Designing a nanobody against a HypC family chaperone

An aspartate in the middle of an acidic loop is the most distinctive residue of this site. It belongs to the target, a HypC/HybG/HupF family hydrogenase formation chaperone from a Geodermatophilaceae bacterium. The binder is a nanobody of 125 residues.

Target sequence: MCLTVPGQILGLAPDSLGQVALVDVIGVSRRVNVGTLDDEQQVGPGDWILIHMGCALAKIDETEATRLLGSLTPGSHPGSSADPR

Starting nanobody: QVQLQESGGGLVQAGGSLRLSCAASGRTLINYTRGWFRQAPGKEREFVAAISRSGSFTKYVDSVKGRFTISRDNSKNTVYLEMNSLKPEDTAVYYCGASQWRSVYMIGPSYYDYWGQGTQVTVSS

Structure prediction before any mutation:
């Protein structure tokens, strides 16, 4: 039941001391704890992250984010010939 | 209330060295990216260097690479800029800043939330 979903960072939540980002998750702005990311995972506006249980797990690139979003959108099926080639 | 205070500026001969310090008070900034900027007379404020919250990642403007070293001591809530092989074009007011963004690659001044008052560095030839 715990989905891991990609999101695109929009900005930082006010008064969060950099711990919470505002993230676009499939068209919906969500608050995500980014304090969970390691120092090497340098994130800023427009960057993509993987989200699980309201926390950032990792920074991902746009190609991986697009692939994952394709598998989550209506009309897409895991392993479908929507041409994941 | 966050306050940043630079120190260590002054007059130095070309080829000389200075060490700038930036102490923070009112709130610990250990989870912030810390940076140095400079502004010469008649010019816009330019990025000099930034250091990640752990100190493991740094970014420098090309003109200071190999001459300047940024470091931080989180136990003292302080960031430093060691400036070696100084040149007259390094003459400027140096400002420290702190950013809530967790990336040294966010080099624009608009990404920085807190600023010091600046310290003058003058390099005579």
């Amino acid at each position: 039941m715990c989905l891991t979903v990609p999101g695109q960072i929009l900005g930082l939540a006010p008064d969060s001391l950099g711990q919470v980002a505002l993230v676009d998750v499939i068209g919906v702005s969500r608050r995500v704890n980014v304090g969970t990311l390691d120092d090497e995972q340098q994130v800023g506006p427009g960057d993509w992250i993987l989200i699980h249980m309201g926390c950032a797990l990792a920074k991902i690139d746009e190609t991986e984010a697009t692939r994952l979003l394709g598998s989550l959108t209506p009309g897409s099926h895991p392993g479908s010939s929507a041409d994941p080639r | 209330q966050v306050q940043l205070q630079e120190s260590g500026g002054g007059l130095v001969q070309a080829g000389g060295s200075l060490r700038l310090s930036c102490a923070a008070s009112g709130r610990t900034l250990i989870n912030y990216t810390r940076g140095w900027f400079r502004q010469a007379p008649g010019k816009e404020r330019e990025f000099v260097a930034a250091i990640s919250r752990s100190g493991s990642f740094t970014k420098y403007v090309d003109s200071v690479k190999g001459r300047f070293t940024i470091s931080r001591d989180n136990s003292k809530n302080t960031v430093y800029l060691e400036m070696n092989s100084l040149k007259p074009e390094d003459t400027a007011v140096y400002y420290c800043g702190a950013s809530q963004w967790r990336s040294v690659y966010m080099i624009g001044p608009s990404y920085y939330d807190y600023w010091g008052q600046g310290t003058q560095v003058t390099v005579s030839s």

All structures and effects on binding here are computed, not measured. Numbering runs sequentially along each chain and follows no antibody scheme, and all mutations are in the binder.

The aspartate is target D39, flanked by D38 and E40. At the start, the binder's CDR2 loop meets it through S52, R53, S54 and F57. CDR3 lies along target Q42 to P45 and also reaches the strand residues I9, G11 and L12 and the loop from L17 to Q19.

1. What happens when Q100L puts a nonpolar side chain in place of a CDR3 glutamine? Predicted binding is stronger. The glutamine rests against target L17 and hydrogen-bonds to the backbone of G18, while the leucine keeps only the L17 contact. Pairing one leucine with another probably repays the lost bond, since a polar amide has to shed water to enter an interface. This mutant becomes the working design.

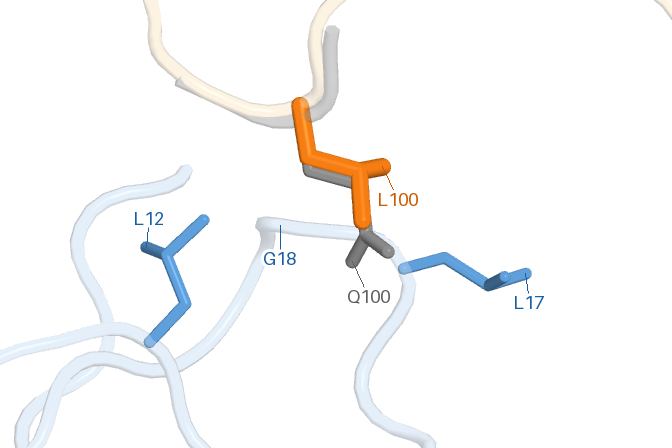
Q100L is shown with target L12, L17 and G18, the old side chain in gray, the new one in orange and the target residues in blue. In every panel, a dashed line is a polar contact in that particular model; the discussion ignores those that don't recur across predictions.

2. How does the design respond to Y32S+F57L, which removes aromatic rings from CDR1 and CDR2? The pair is predicted to be neutral and is not kept. Binder position 32 loses a faint touch on target L17, and position 57 shifts from target D39 and E40 to E40 and Q42. New hydrogen bonds link binder S56 to target D39, and binder R102 to the backbone of target G18 and V43, without any net predicted gain.

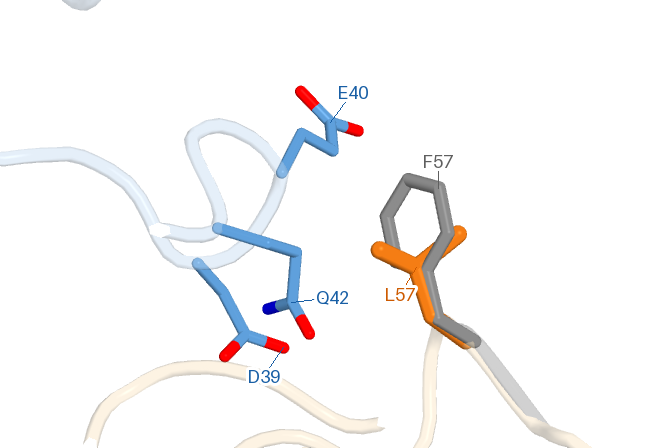
F57L is shown beside target D39, E40 and Q42.

3. What does R102Y+Y105M do in CDR3? It is predicted to impair binding, so the working design stands. Binder Y102 retains the arginine's hydrogen bond to target Q19 and adds bonds to G18 and Q42. Binder M105, however, loses the tyrosine's contact with target Q42. That loss may be the cost, as may the removal of a positive charge near an acidic loop, but the pair does not separate them.

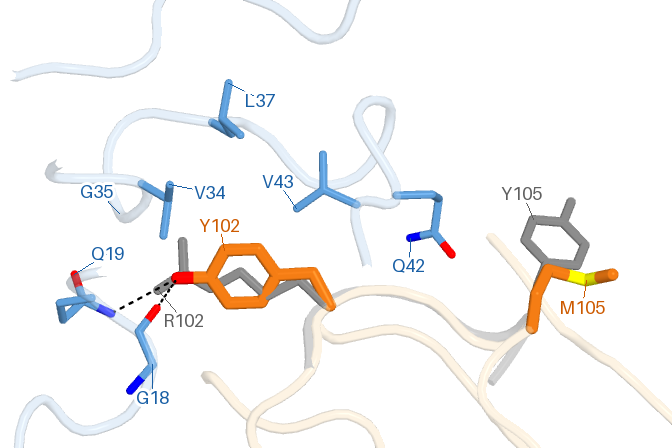
R102Y+Y105M is shown with target residues including G18, Q19 and Q42.

4. Does a proline in CDR1, Y32P, make a difference? Predicted binding is about the same, and the tyrosine stays. Its marginal contact with target L17 disappears, while binder I30 settles against target Q19. Together with the earlier serine, this suggests that the interface depends little on the ring at position 32.

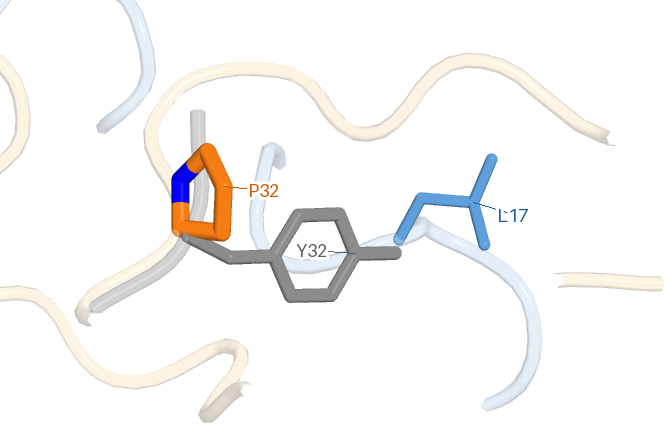
Y32P is shown with target L17.

5. What comes of S54G+R102K, which removes a CDR2 hydroxyl and exchanges one basic CDR3 residue for another? The calculation has no clear preference, and neither mutation is kept. Binder G54 loses the serine's side-chain contacts with target D39 but preserves the backbone hydrogen bond. Binder K102 trades a bond to target Q19 for contact with V34 and bonds to the backbone of G18 and V43. Both changes may be mild, or their effects may cancel.

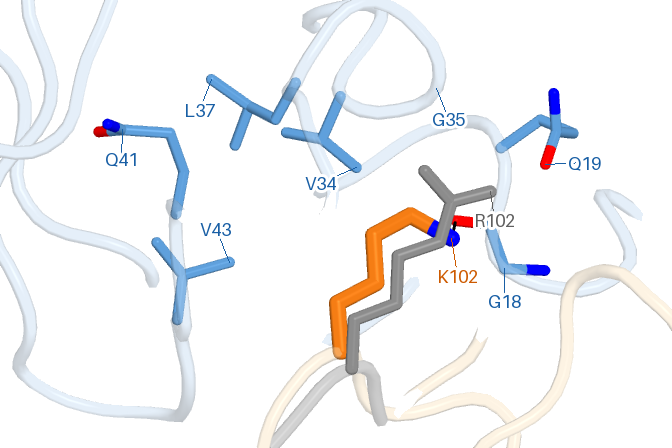
R102K is shown with target residues including G18, Q19, V34 and V43.

6. How does S103F, a large ring in place of a small CDR3 side chain, fare? It is strongly disfavored by the calculation and is dropped. The serine sits against target Q42, and the mutant cannot be placed reliably on the target, so its contacts are unknown. A likely reason is that CDR3 runs too close to the target here to make room for phenylalanine.

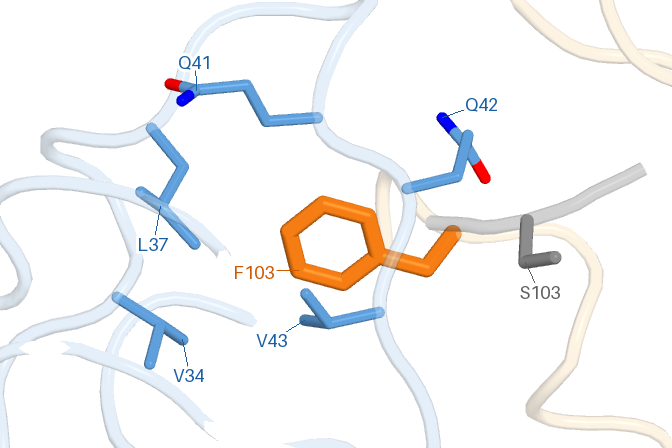
S103F is shown with target V34, L37, Q41, Q42 and V43.

7. What follows when S52N+R53L alters neighboring CDR2 residues facing the acidic loop? The mutant is predicted to bind more tightly. Binder N52 keeps a hydrogen bond to target D39 and also lies snugly against it. Binder L53 only grazes D39, giving up the arginine's salt bridge and its bond to the backbone of target L37. Elsewhere, binder I30 meets target L17, and binder S54 fits less closely against D39. An exposed salt bridge is often worth little in water, which may explain why this one can go, although neither mutation can be credited alone. Both enter the working design.

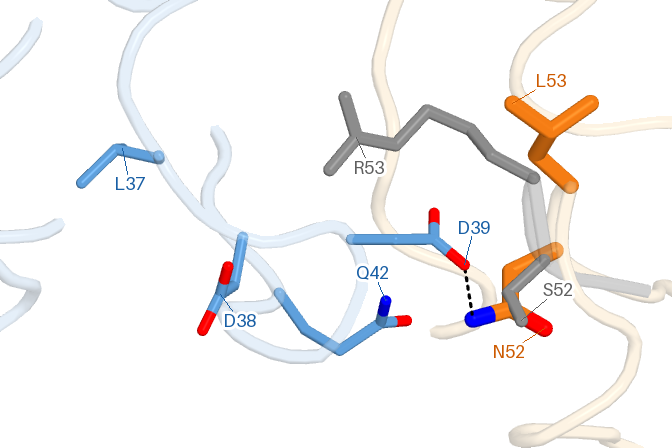
S52N+R53L is shown with target L37, D38, D39 and Q42.

8. What is the effect of exchanging rings for other rings with F57H+W101F? Predicted binding is far weaker, and the pair is discarded. In the working design, binder F57 leans on target E40 and Q42, while W101 in CDR3 covers target I9, G11, L12, G44 and P45. The mutant yields no dependable arrangement to compare. Phenylalanine may be too small for that broad nonpolar patch, but the histidine could also be responsible.

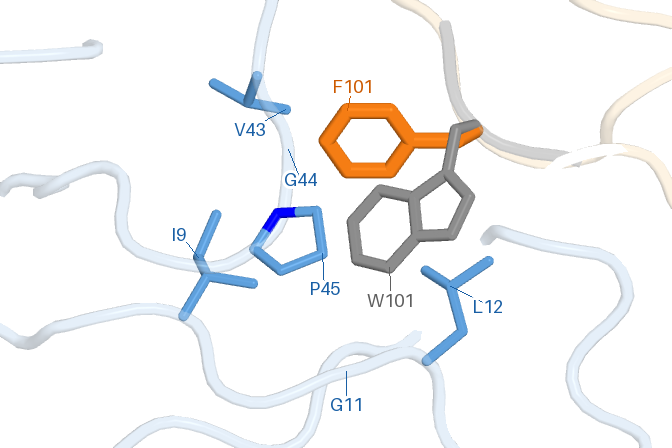
W101F is laid onto the earlier design's pose, with target I9, G11, L12, V43, G44 and P45.

9. How does L53T, which brings a hydroxyl near the acidic loop, compare? It is predicted to be deleterious, so leucine stays. The threonine forms a hydrogen bond to target D39, which the leucine merely brushes, and binder R102 gains a salt bridge to the same residue. Yet binder N52 loses its hold on D39, and binder I30 leaves target L17. The new bonds seem to displace a better arrangement.

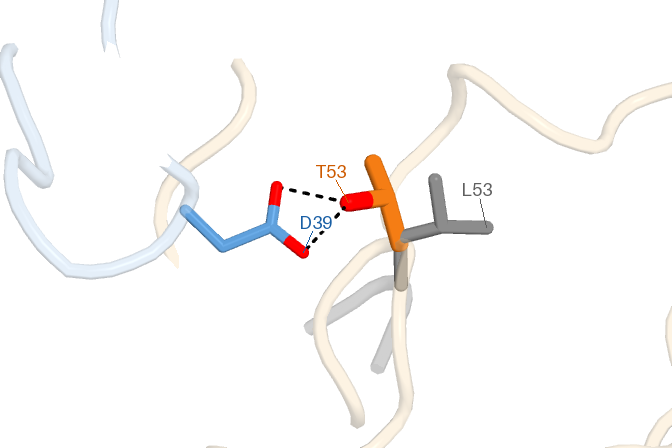
L53T is shown with target D39.

10. What does S54D do at the next CDR2 position? It is predicted to impair binding severely and is not kept. The serine hydrogen-bonds to target D39 through both backbone and side chain, whereas the mutant has no trustworthy modelled complex. Repulsion is the natural inference, since the new carboxylate would face target D38, D39 and E40.

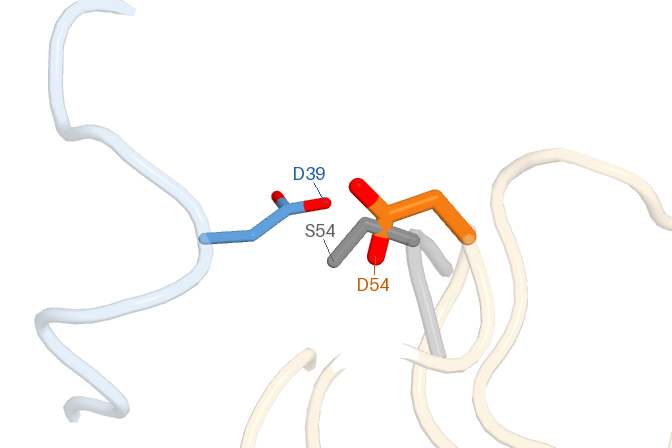
S54D is shown with target D39.

11. Does it matter if R27F replaces a CDR1 charge with an aromatic ring? The mutation is predicted to be neutral, and the working design is unchanged. The arginine just reaches target L17, and the phenylalanine makes no lasting contact. This position is probably too peripheral to have much influence.

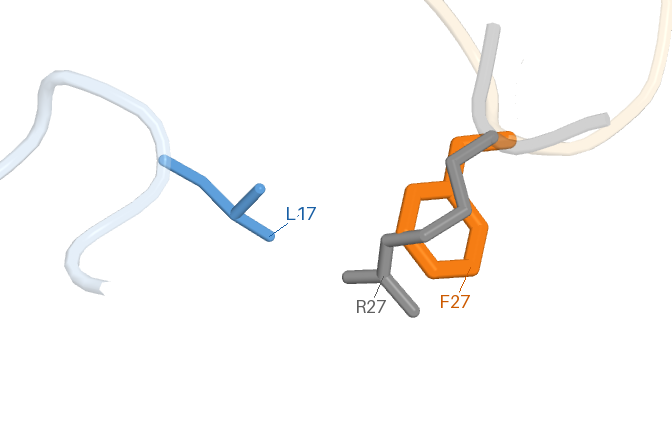
R27F is shown with target L17.

12. What about M106L, an exchange between nonpolar residues in CDR3? It is favored by the calculation and joins the working design. Both side chains lie against target G44 and P45, and binder I30 loses its contact with target L17, so the contacts do not explain the gain. Leucine is less flexible than methionine and may give up less freedom on settling there.

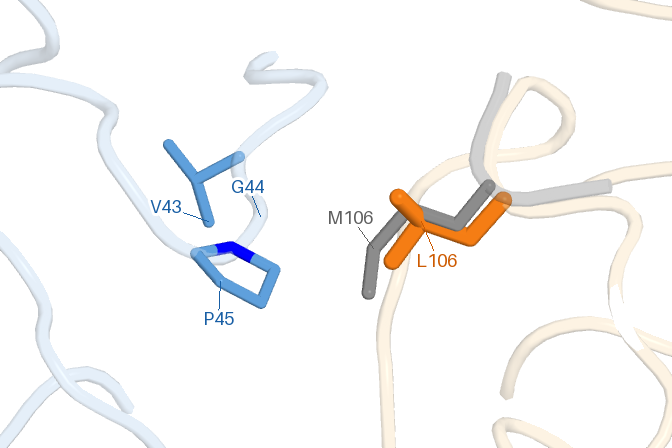
M106L is shown with target V43, G44 and P45.

13. How does the interface take S103T, which adds a methyl group? Predicted binding is essentially unchanged, and serine is retained. The threonine keeps the contact with target Q42 and extends to V43. Set beside the phenylalanine mutant, this suggests room for a small addition but not for a ring.

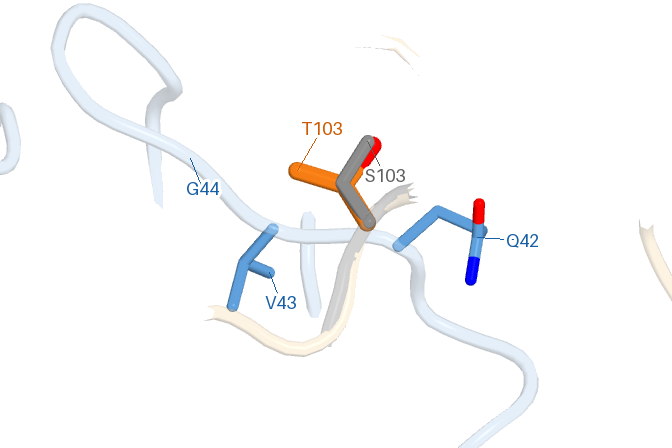
S103T is shown with target Q42, V43 and G44.

14. What results from L100A+Y105P, which shortens one CDR3 side chain and turns another into proline? The mutant is predicted to bind much more weakly and is set aside. Binder L100 ordinarily meets target L17, and binder Y105 meets target Q42, but the mutant's placement is too uncertain to read. Both mutations remove contact surface, and proline may also distort the loop. Their shares of the loss are unknown.

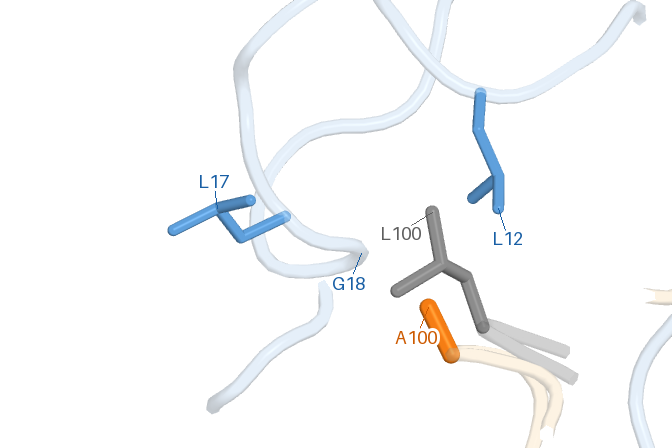
L100A is laid onto the earlier design's pose, with target L12, L17 and G18.

15. Where does N52T+Y114S, spanning CDR2 and CDR3, leave the design? The pair is disfavored by the calculation and is not carried forward. Binder T52 makes the same kinds of contact with target D39 as the asparagine, and position 114 loses only a glancing touch on target L17. Binder I30 regains L17, while binder R102 loses a hydrogen bond to the backbone of target L37. That lost bond may contribute, but the contacts offer no clear explanation.

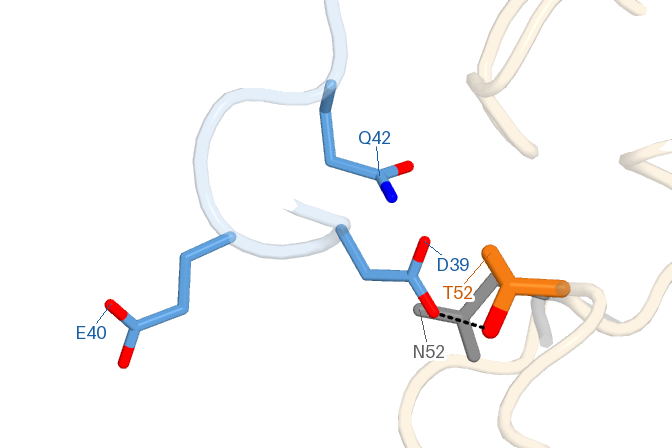
N52T is shown with target D39, E40 and Q42.

16. What happens when S54K sets a positive charge beside the acidic loop? It is predicted to be neutral, and serine stays. The lysine forms a salt bridge with target D38, keeps the backbone bond to D39 and lies along D39 and E40. The serine's side-chain bonds to D39 and E40 disappear, as does the contact between binder Y105 and target Q42. Gains and losses appear to balance.

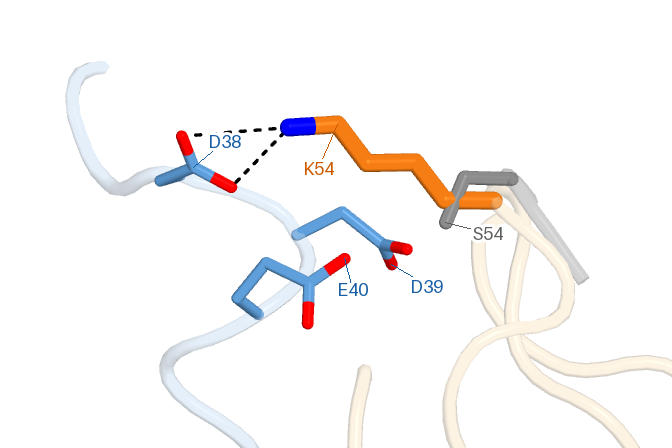
S54K is shown with target D38, D39 and E40.

The best design overall carries S52N+R53L+Q100L+M106L. Its predicted binding is far stronger than that of the starting nanobody, although the interface is modelled with only moderate confidence.

Final nanobody: QVQLQESGGGLVQAGGSLRLSCAASGRTLINYTRGWFRQAPGKEREFVAAINLSGSFTKYVDSVKGRFTISRDNSKNTVYLEMNSLKPEDTAVYYCGASLWRSVYLIGPSYYDYWGQGTQVTVSS

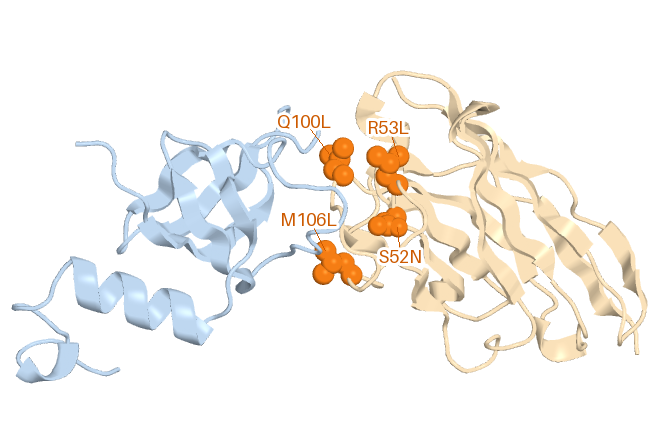
The whole final complex is shown with the target in pale blue, the binder in pale orange and the side chains of S52N+R53L+Q100L+M106L as orange spheres.

For this target, the predictions favor a CDR3 that covers the nonpolar surfaces, with leucine at binder position 100 against target L17 and leucine at 106 against target G44 and P45. Binder W101 spans the patch around target I9, L12 and P45, while binder F57 and Y105 meet target Q42. These rings are sensible to retain, though none is tested alone and leucine at 57 is tolerated in one pair. Binder position 103 needs a small side chain, serine or threonine, where the neighboring backbone hydrogen-bonds to target Q42.

Around target D39, the predictions favor uncharged hydrogen-bond donors in CDR2, with asparagine at 52, paired with leucine at 53, and serine at 54. Lysine at 54 brings no predicted advantage, nor do the changes at CDR1 positions 27 and 32. The clearest things to avoid are a negative charge at 54, a bulky ring at 103 and the pairs F57H+W101F and L100A+Y105P, with smaller predicted penalties for L53T, R102Y+Y105M and N52T+Y114S.